Biochemist: The target is the DUF3072 domain-containing protein from Pseudolabrys taiwanensis: MTTSDSTKGGPDAILSTGADAPMSEDQERTLRELSKDAREPEAFSRALTQTEAARRITVLRAKLKLMSEPPHTA

The starting binder is a nanobody, numbered sequentially along its chain: QVQLQESGGGLVQAGGSLRLSCAASGSISDVLIMGWYRQAPGKQRELVAHSLSEDVTRYADSVKGRFTISRDNAKNTVYLQMNSLKPEDTAVYYCNALILDSGGRPGAYWGQGTQVTVSS

The two are predicted to dock like this:
């Protein structure tokens, strides 16, 4: 008998926090690209929820804006 | 208005340790990234370490294994534990943060810097 786990979704998904849907394919592609462009490879993970992925995408877009503004080489 | 306040710099002998702190205060909705840069006289400012979250950190190769960044999000504070210090670590250390202000606008903020001097 294969090991099937019927408790994957948790006891009450409506009341759960942090049990969001897995990150979408669009989010994964975006985060992979942004992590590379912002030079933050550690920010990419395949095991993110949609909420976590959205937050990291927001952070990395803001960082890319900062990289274009700081005058450290100008 | 957002301000960053560094502390913990000073003079230390080679092989010693220091711990830097940087607290963000003011009209803050969310602190996105906090980190540390350093600049020696006549050189370009370089990244030392930064933290996108408690679990996502990045270090310059020259400090890996010797420096540790950590965050206390409840206090909007970042720390840099510097061990096994070398004369080459002598620089002004700047706190840097990417912060959403109370209006939700992202901005980059810099501290005034704290001097770290490592004598041989």
């Amino acid at each position: 008998m294969t090991t099937s786990d019927s408790t994957k979704g948790g006891p009450d998904a409506i009341l759960s926090t942090g049990a969001d849907a897995p990150m979408s394919e669009d989010q994964e592609r975006t985060l992979r690209e942004l992590s590379k462009d912002a030079r933050e490879p550690e920010a990419f993970s395949r095991a993110l929820t949609q909420t976590e992925a959205a937050r990291r995408i927001t952070v990395l877009r803001a960082k890319l804006k900062l990289m274009s503004e700081p005058p450290h080489t100008a | 208005q957002v301000q960053l306040q560094e502390s913990g710099g000073g003079l230390v002998q080679a092989g010693g340790s220091l711990r830097l702190s940087c607290a963000a205060s003011g009209s803050i909705s969310d602190v996105l990234i906090m980190g540390w840069y350093r600049q020696a006289p006549g050189k370009q400012r370089e990244l030392v370490a930064h933290s996108l979250s408690e679990d996502v950190t990045r270090y310059a190769d020259s400090v890996k294994g010797r420096f540790t960044i950590s965050r206390d999000n409840a206090k909007n504070t970042v720390y840099l534990q510097m061990n096994s210090l070398k004369p080459e670590d002598t620089a002004v250390y700047y706190c840097n943060a990417l912060i959403l202000d109370s209006g939700g606008r992202p901005g980059a903020y810099w501290g005034q810097g704290t001097q770290v001097t490592v004598s041989s």

Structural biologist: The structures and binding effects here are all computed, and only experiments could confirm them.

Biochemist: The binder's E54, in CDR2, has no steady contact with the target. Is binding weaker or stronger with E54→D?

Structural biologist: Neither, by prediction. The shorter aspartate keeps the charge and finds no lasting partner either, so the starting design remains the baseline.

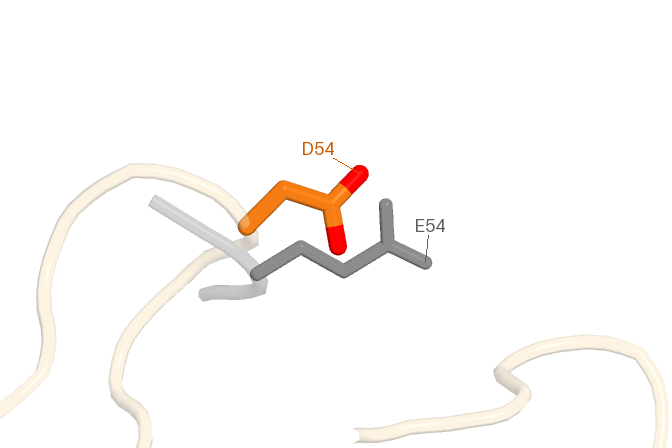
E54→D, with no target residue close enough to draw; close-ups show the old side chain gray, the new one orange and target residues blue. Each close-up shows one of several predicted models, with close polar atoms joined by dashes; a bond that most other predictions lack is treated as absent in the text.

Biochemist: The binder's I33, in CDR1, rests against target V59 and K63, while P106, in CDR3, grazes A62. Which way does binding move with I33→D and P106→V?

Structural biologist: Downward, in the model, and no reliable pose emerges. A charge against greasy V59 may be costly, but the two swaps can't be separated.

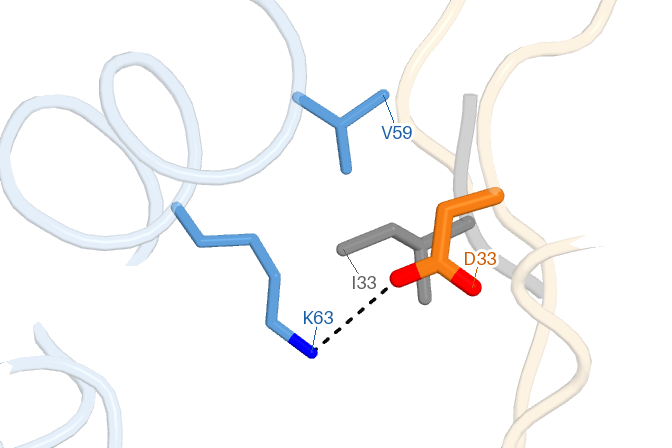
I33→D with target V59 and K63.

Biochemist: The binder's L52, in CDR2, lies against target E40 and V59. How does L52→Y, together with P106→Q, shift affinity?

Structural biologist: Predicted affinity drops, and the binder's placement becomes uncertain. The ring may fit poorly, or losing proline may loosen CDR3.

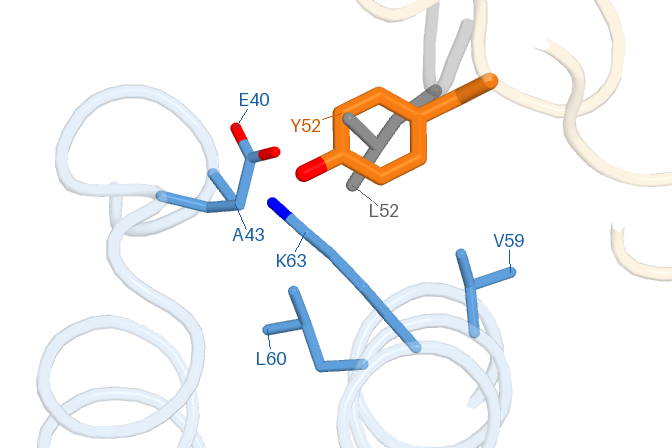
L52→Y with target E40, A43, V59, L60 and K63.

Biochemist: In CDR1, D30 forms a salt bridge with target R55, and L32 touches V59. Could D30→E with L32→V weaken the interaction?

Structural biologist: Yes, that is the prediction, with no dependable pose. Both swaps preserve chemistry but alter reach, which might matter at either site.

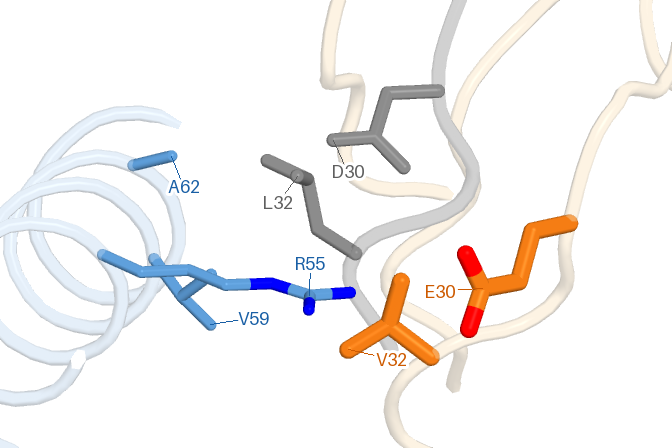
D30→E and L32→V with target R55, V59 and A62.

Biochemist: Weaker or stronger with just L32→E, at that same contact with V59?

Structural biologist: Weaker, as modelled, and the binder doesn't settle into place. A carboxylate is probably a poor partner for valine's hydrocarbon surface, even with target R55 nearby.

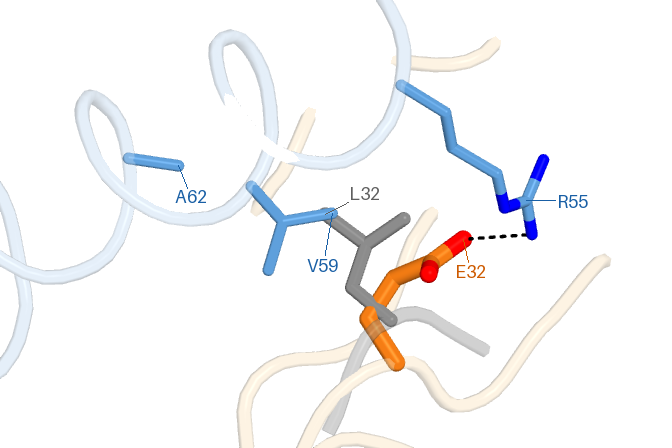
L32→E with target R55, V59 and A62.

Biochemist: The binder's H50, in CDR2, hydrogen-bonds to target E40, which L52 also touches. What direction does binding take with H50→E and L52→N?

Structural biologist: Computed binding deteriorates, leaving no trustworthy pose. Glutamate could repel E40, and asparagine offers V59 less nonpolar surface, so either may be responsible.

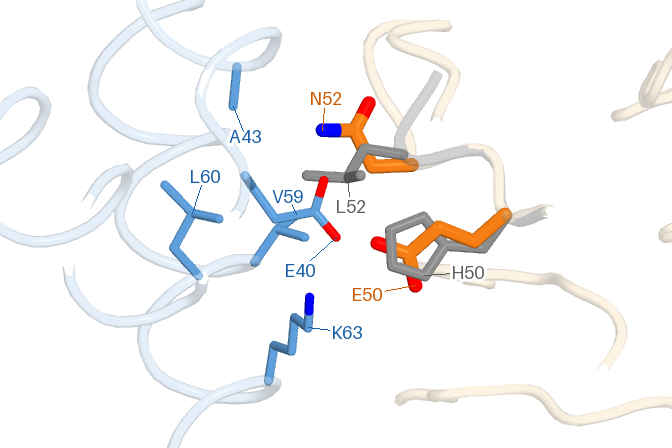
H50→E and L52→N, laid onto the earlier pose, with target E40, A43, V59, L60 and K63.

Biochemist: S53, also in CDR2, makes no lasting target contact. Where does S53→A send affinity?

Structural biologist: Upward, by prediction, and this variant becomes the baseline. Alanine only brushes target R56, but the binder's D55 gains a salt bridge with that arginine. I infer that the swap helps indirectly, by letting the loop sit more favorably.

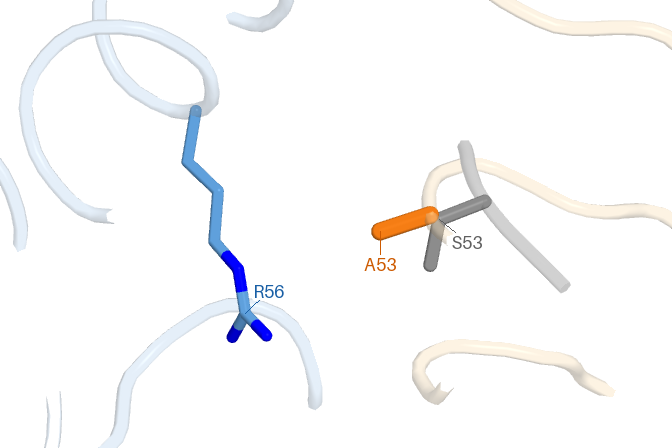
S53→A with target R56.

Biochemist: Could L32→P, replacing the leucine against target V59, weaken the interaction?

Structural biologist: Yes, it is expected to, and the pose is no longer well defined. Proline has less reach and restricts the backbone, which may pull CDR1 out of shape.

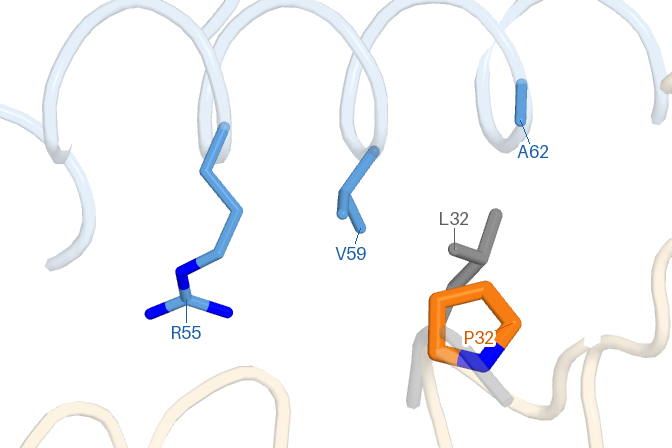
L32→P with target R55, V59 and A62.

Biochemist: In this baseline, the binder's I33 leans on target V59. Weaker or stronger with I33→Y?

Structural biologist: Weaker, the model says. Tyrosine touches V59 and K63, and the pose shifts, bringing the binder's Y37 and W110 against target M67. The added contacts don't explain the loss; perhaps the ring pushes the binder out of a better fit.

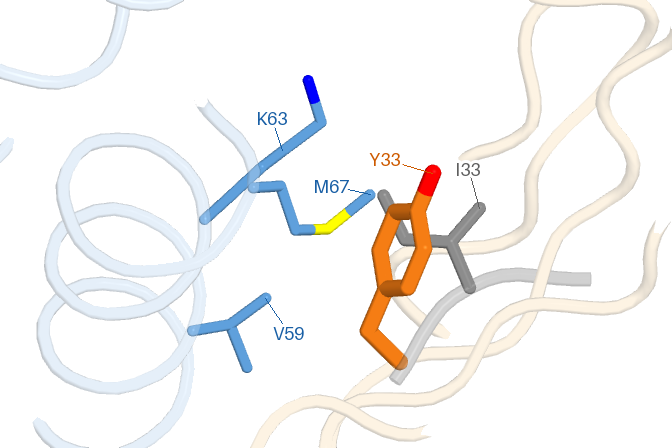
I33→Y with target V59, K63 and M67.

Biochemist: The binder's L98, in CDR3, nestles against target A62, K63 and L66. Which way does binding go with L98→F?

Structural biologist: Downward in the prediction, without a convincing pose. Phenylalanine is still hydrophobic, so its broad, rigid shape is the likelier problem against this helix.

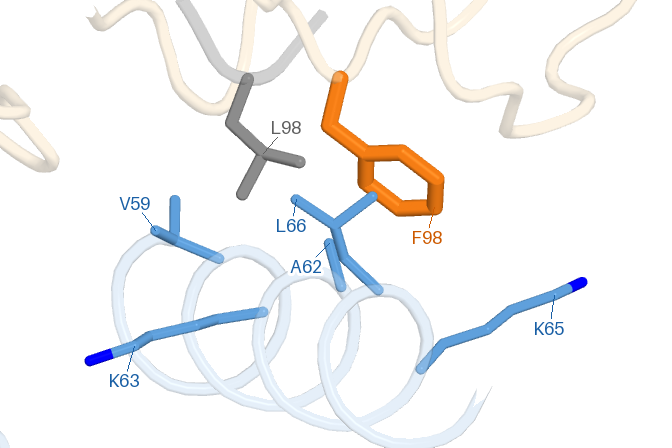
L98→F with target V59, A62, K63, K65 and L66.

Biochemist: And how does L98→W, at the same contacts, shift affinity?

Structural biologist: Modelled affinity falls, and again the placement is unreliable. Both rings fare badly, which suggests limited room here.

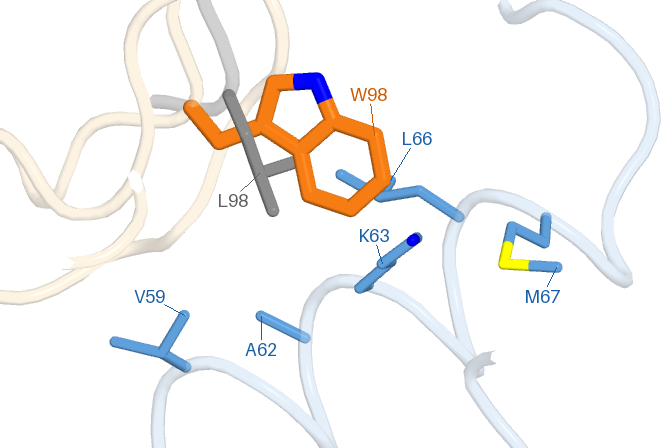
L98→W with target V59, A62, K63, L66 and M67.

Biochemist: The binder's R58, in CDR2, hydrogen-bonds to the backbone of target R39. Could R58→N weaken the interaction?

Structural biologist: Unlikely; predicted binding stays similar. Asparagine bonds to E40 in the same target loop, apparently an even trade. The baseline keeps arginine.

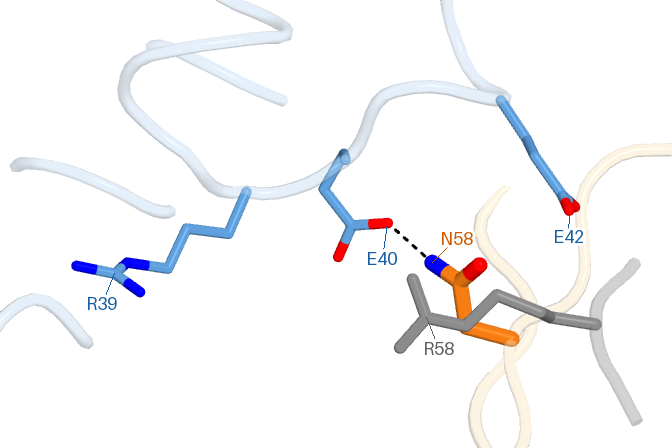
R58→N with target R39, E40 and E42.

Biochemist: The binder's L32 touches target V59, and L52 now touches E40, A43 and V59. Weaker or stronger with L32→W plus L52→Y?

Structural biologist: Weaker, as computed. Tryptophan covers T58 and V59. Tyrosine leaves E40, contacts A43, R56, V59 and L60, and hydrogen-bonds to R56's backbone. The binder's N96 and L98 also reach target M67. However, D55 loses its salt bridge to R56, and binder V31 loses a backbone hydrogen bond to R55. Those losses may outweigh the added packing, though neither swap can be singled out.

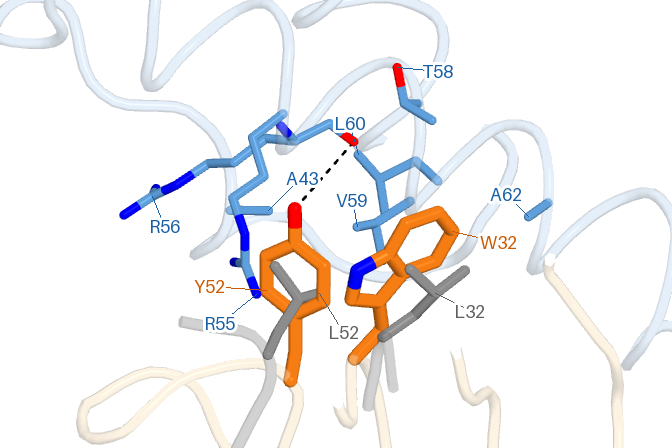
L32→W and L52→Y with target A43, R55, R56, T58, V59, L60 and A62.

Biochemist: Does R58→H, at the hydrogen bond to target R39, move binding in either direction?

Structural biologist: No real change is predicted, so the baseline stands. Histidine has no steady partner, while the binder's L98 picks up target M67. The bond from position 58 seems dispensable.

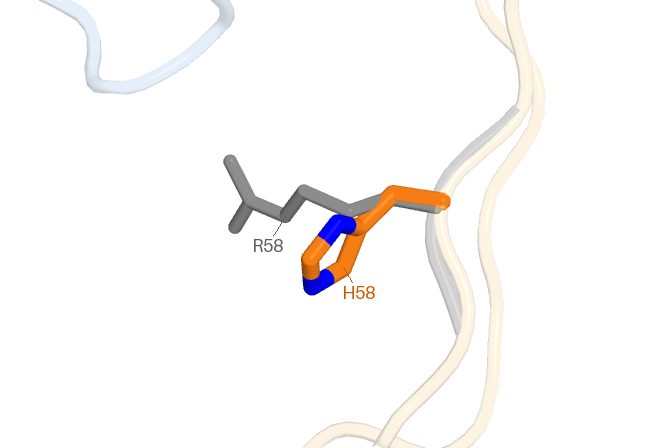
R58→H, with the old binder laid onto the new pose and no target residue close enough to draw.

Biochemist: The binder's D30 pairs with target R55, and A53 skims R56. How do D30→S and A53→S together shift affinity?

Structural biologist: Downward, by prediction, with no secure pose. Restoring S53 undoes an earlier gain, but the starting design held its pose with that serine, so removing D30's charge probably contributes too.

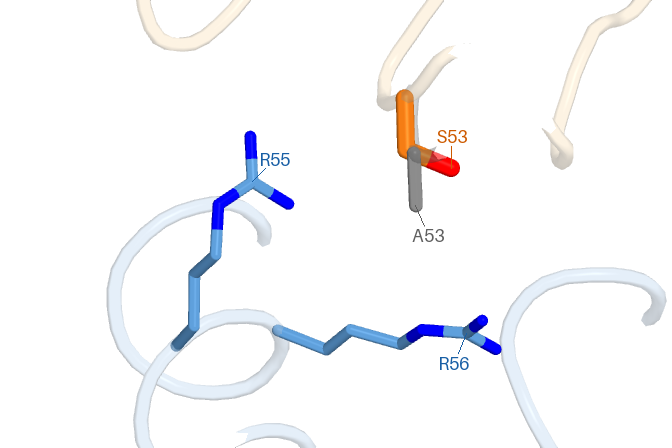
A53→S with target R55 and R56.

Biochemist: Could L32→Y, again at the contact with target V59, weaken the interaction?

Structural biologist: Unlikely; it is predicted to strengthen it, and this becomes the baseline. Tyrosine spreads across T58, V59 and A62, while the binder's L52 gains target L60 and L98 gains M67. The ring plausibly covers more of the helix than leucine, glutamate or proline can. Tryptophan came only alongside L52→Y, so its own effect is unknown.

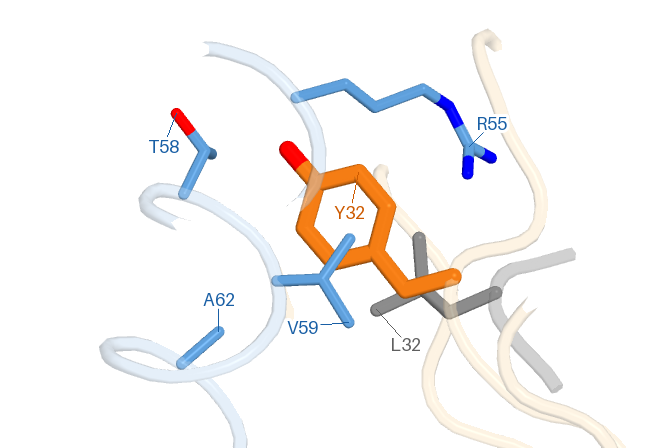
L32→Y with target R55, T58, V59 and A62.

Biochemist: The binder's L98 now sits against target A62, K63, L66 and M67. Weaker or stronger with L98→Q?

Structural biologist: Far weaker in the prediction, and no credible pose remains. A polar amide probably can't replace leucine's hydrophobic packing when nothing else makes up for it.

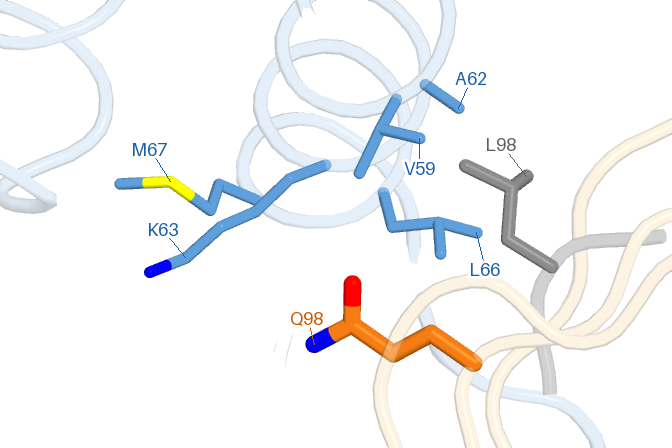
L98→Q with target V59, A62, K63, L66 and M67.

Biochemist: In this baseline, the binder's P106 lies against target L66, which L98 also touches. Which way does binding move with L98→Q and P106→L together?

Structural biologist: Upward: modelled binding improves, and both swaps are kept. The pose shifts, with Q98 against K63 and L66, and L106 against A62, K65 and L66. The binder's Y32 also reaches target R55. Since L98→Q alone does so poorly, P106→L accounts for the rescue, probably by supplying the hydrophobic packing from another position. No variant has P106→L alone, so whether glutamine itself helps is unknown.

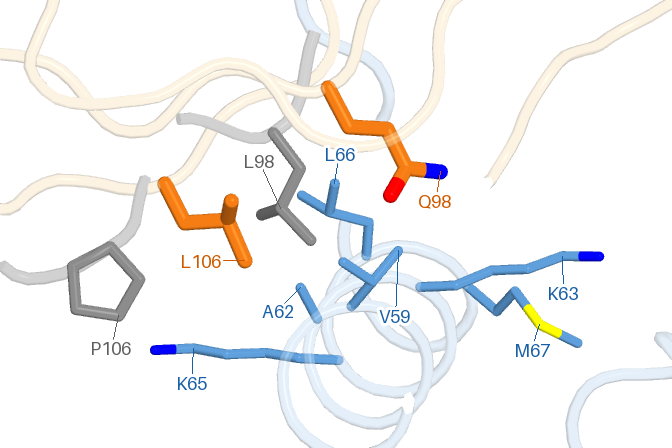
L98→Q and P106→L with target V59, A62, K63, K65, L66 and M67.

Biochemist: Which design comes out best overall?

Structural biologist: That last variant, carrying L32→Y, S53→A, L98→Q and P106→L. Its predicted binding is far better than the starting design's, though confidence in the interface is only moderate. Its sequence is: QVQLQESGGGLVQAGGSLRLSCAASGSISDVYIMGWYRQAPGKQRELVAHSLAEDVTRYADSVKGRFTISRDNAKNTVYLQMNSLKPEDTAVYYCNAQILDSGGRLGAYWGQGTQVTVSS

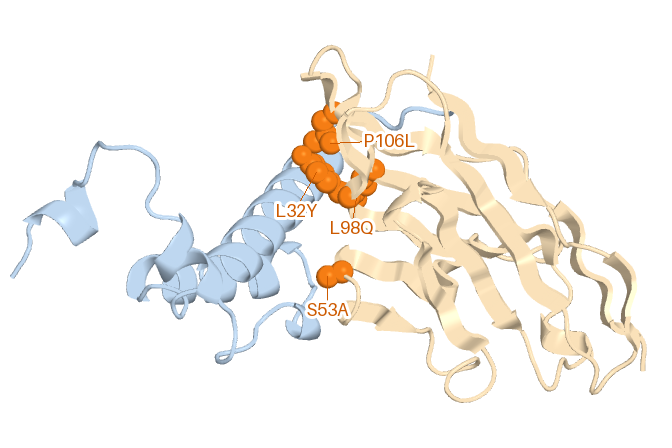
The final complex, with the target pale blue, the binder pale orange and side chains that differ from the start as orange spheres.

Biochemist: So what does this target want from a binder?

Structural biologist: The predictions favor well-fitted nonpolar cover along the target's helical stretch from T58 to L66. On the binder, that means tyrosine at 32, the aliphatic I33 and L52 around target V59, and a CDR3 leucine against A62 and L66, either at 98 or, in the best design, at 106.

Polar contacts flank that patch. The binder's D30 and D55 pair with target R55 and R56, with alanine at 53 apparently helping the second bridge. Binder V31 makes a backbone hydrogen bond to R55, H50 bonds to E40, and V56 rests on E42 and A43. Positions 54 and 58 tolerate the swaps tried, although the binder's R58 ends up near the like charge of target K63.

The predictions disfavor glutamate or proline at 32, tyrosine at 33, large rings at 98, and glutamine at 98 without leucine at 106. Paired swaps that replace D30, H50 or L52 also fare worse, though the blame there is uncertain. Extra contacts are not enough in these models when they come with a poorer fit or cost the bonds to the target's arginines.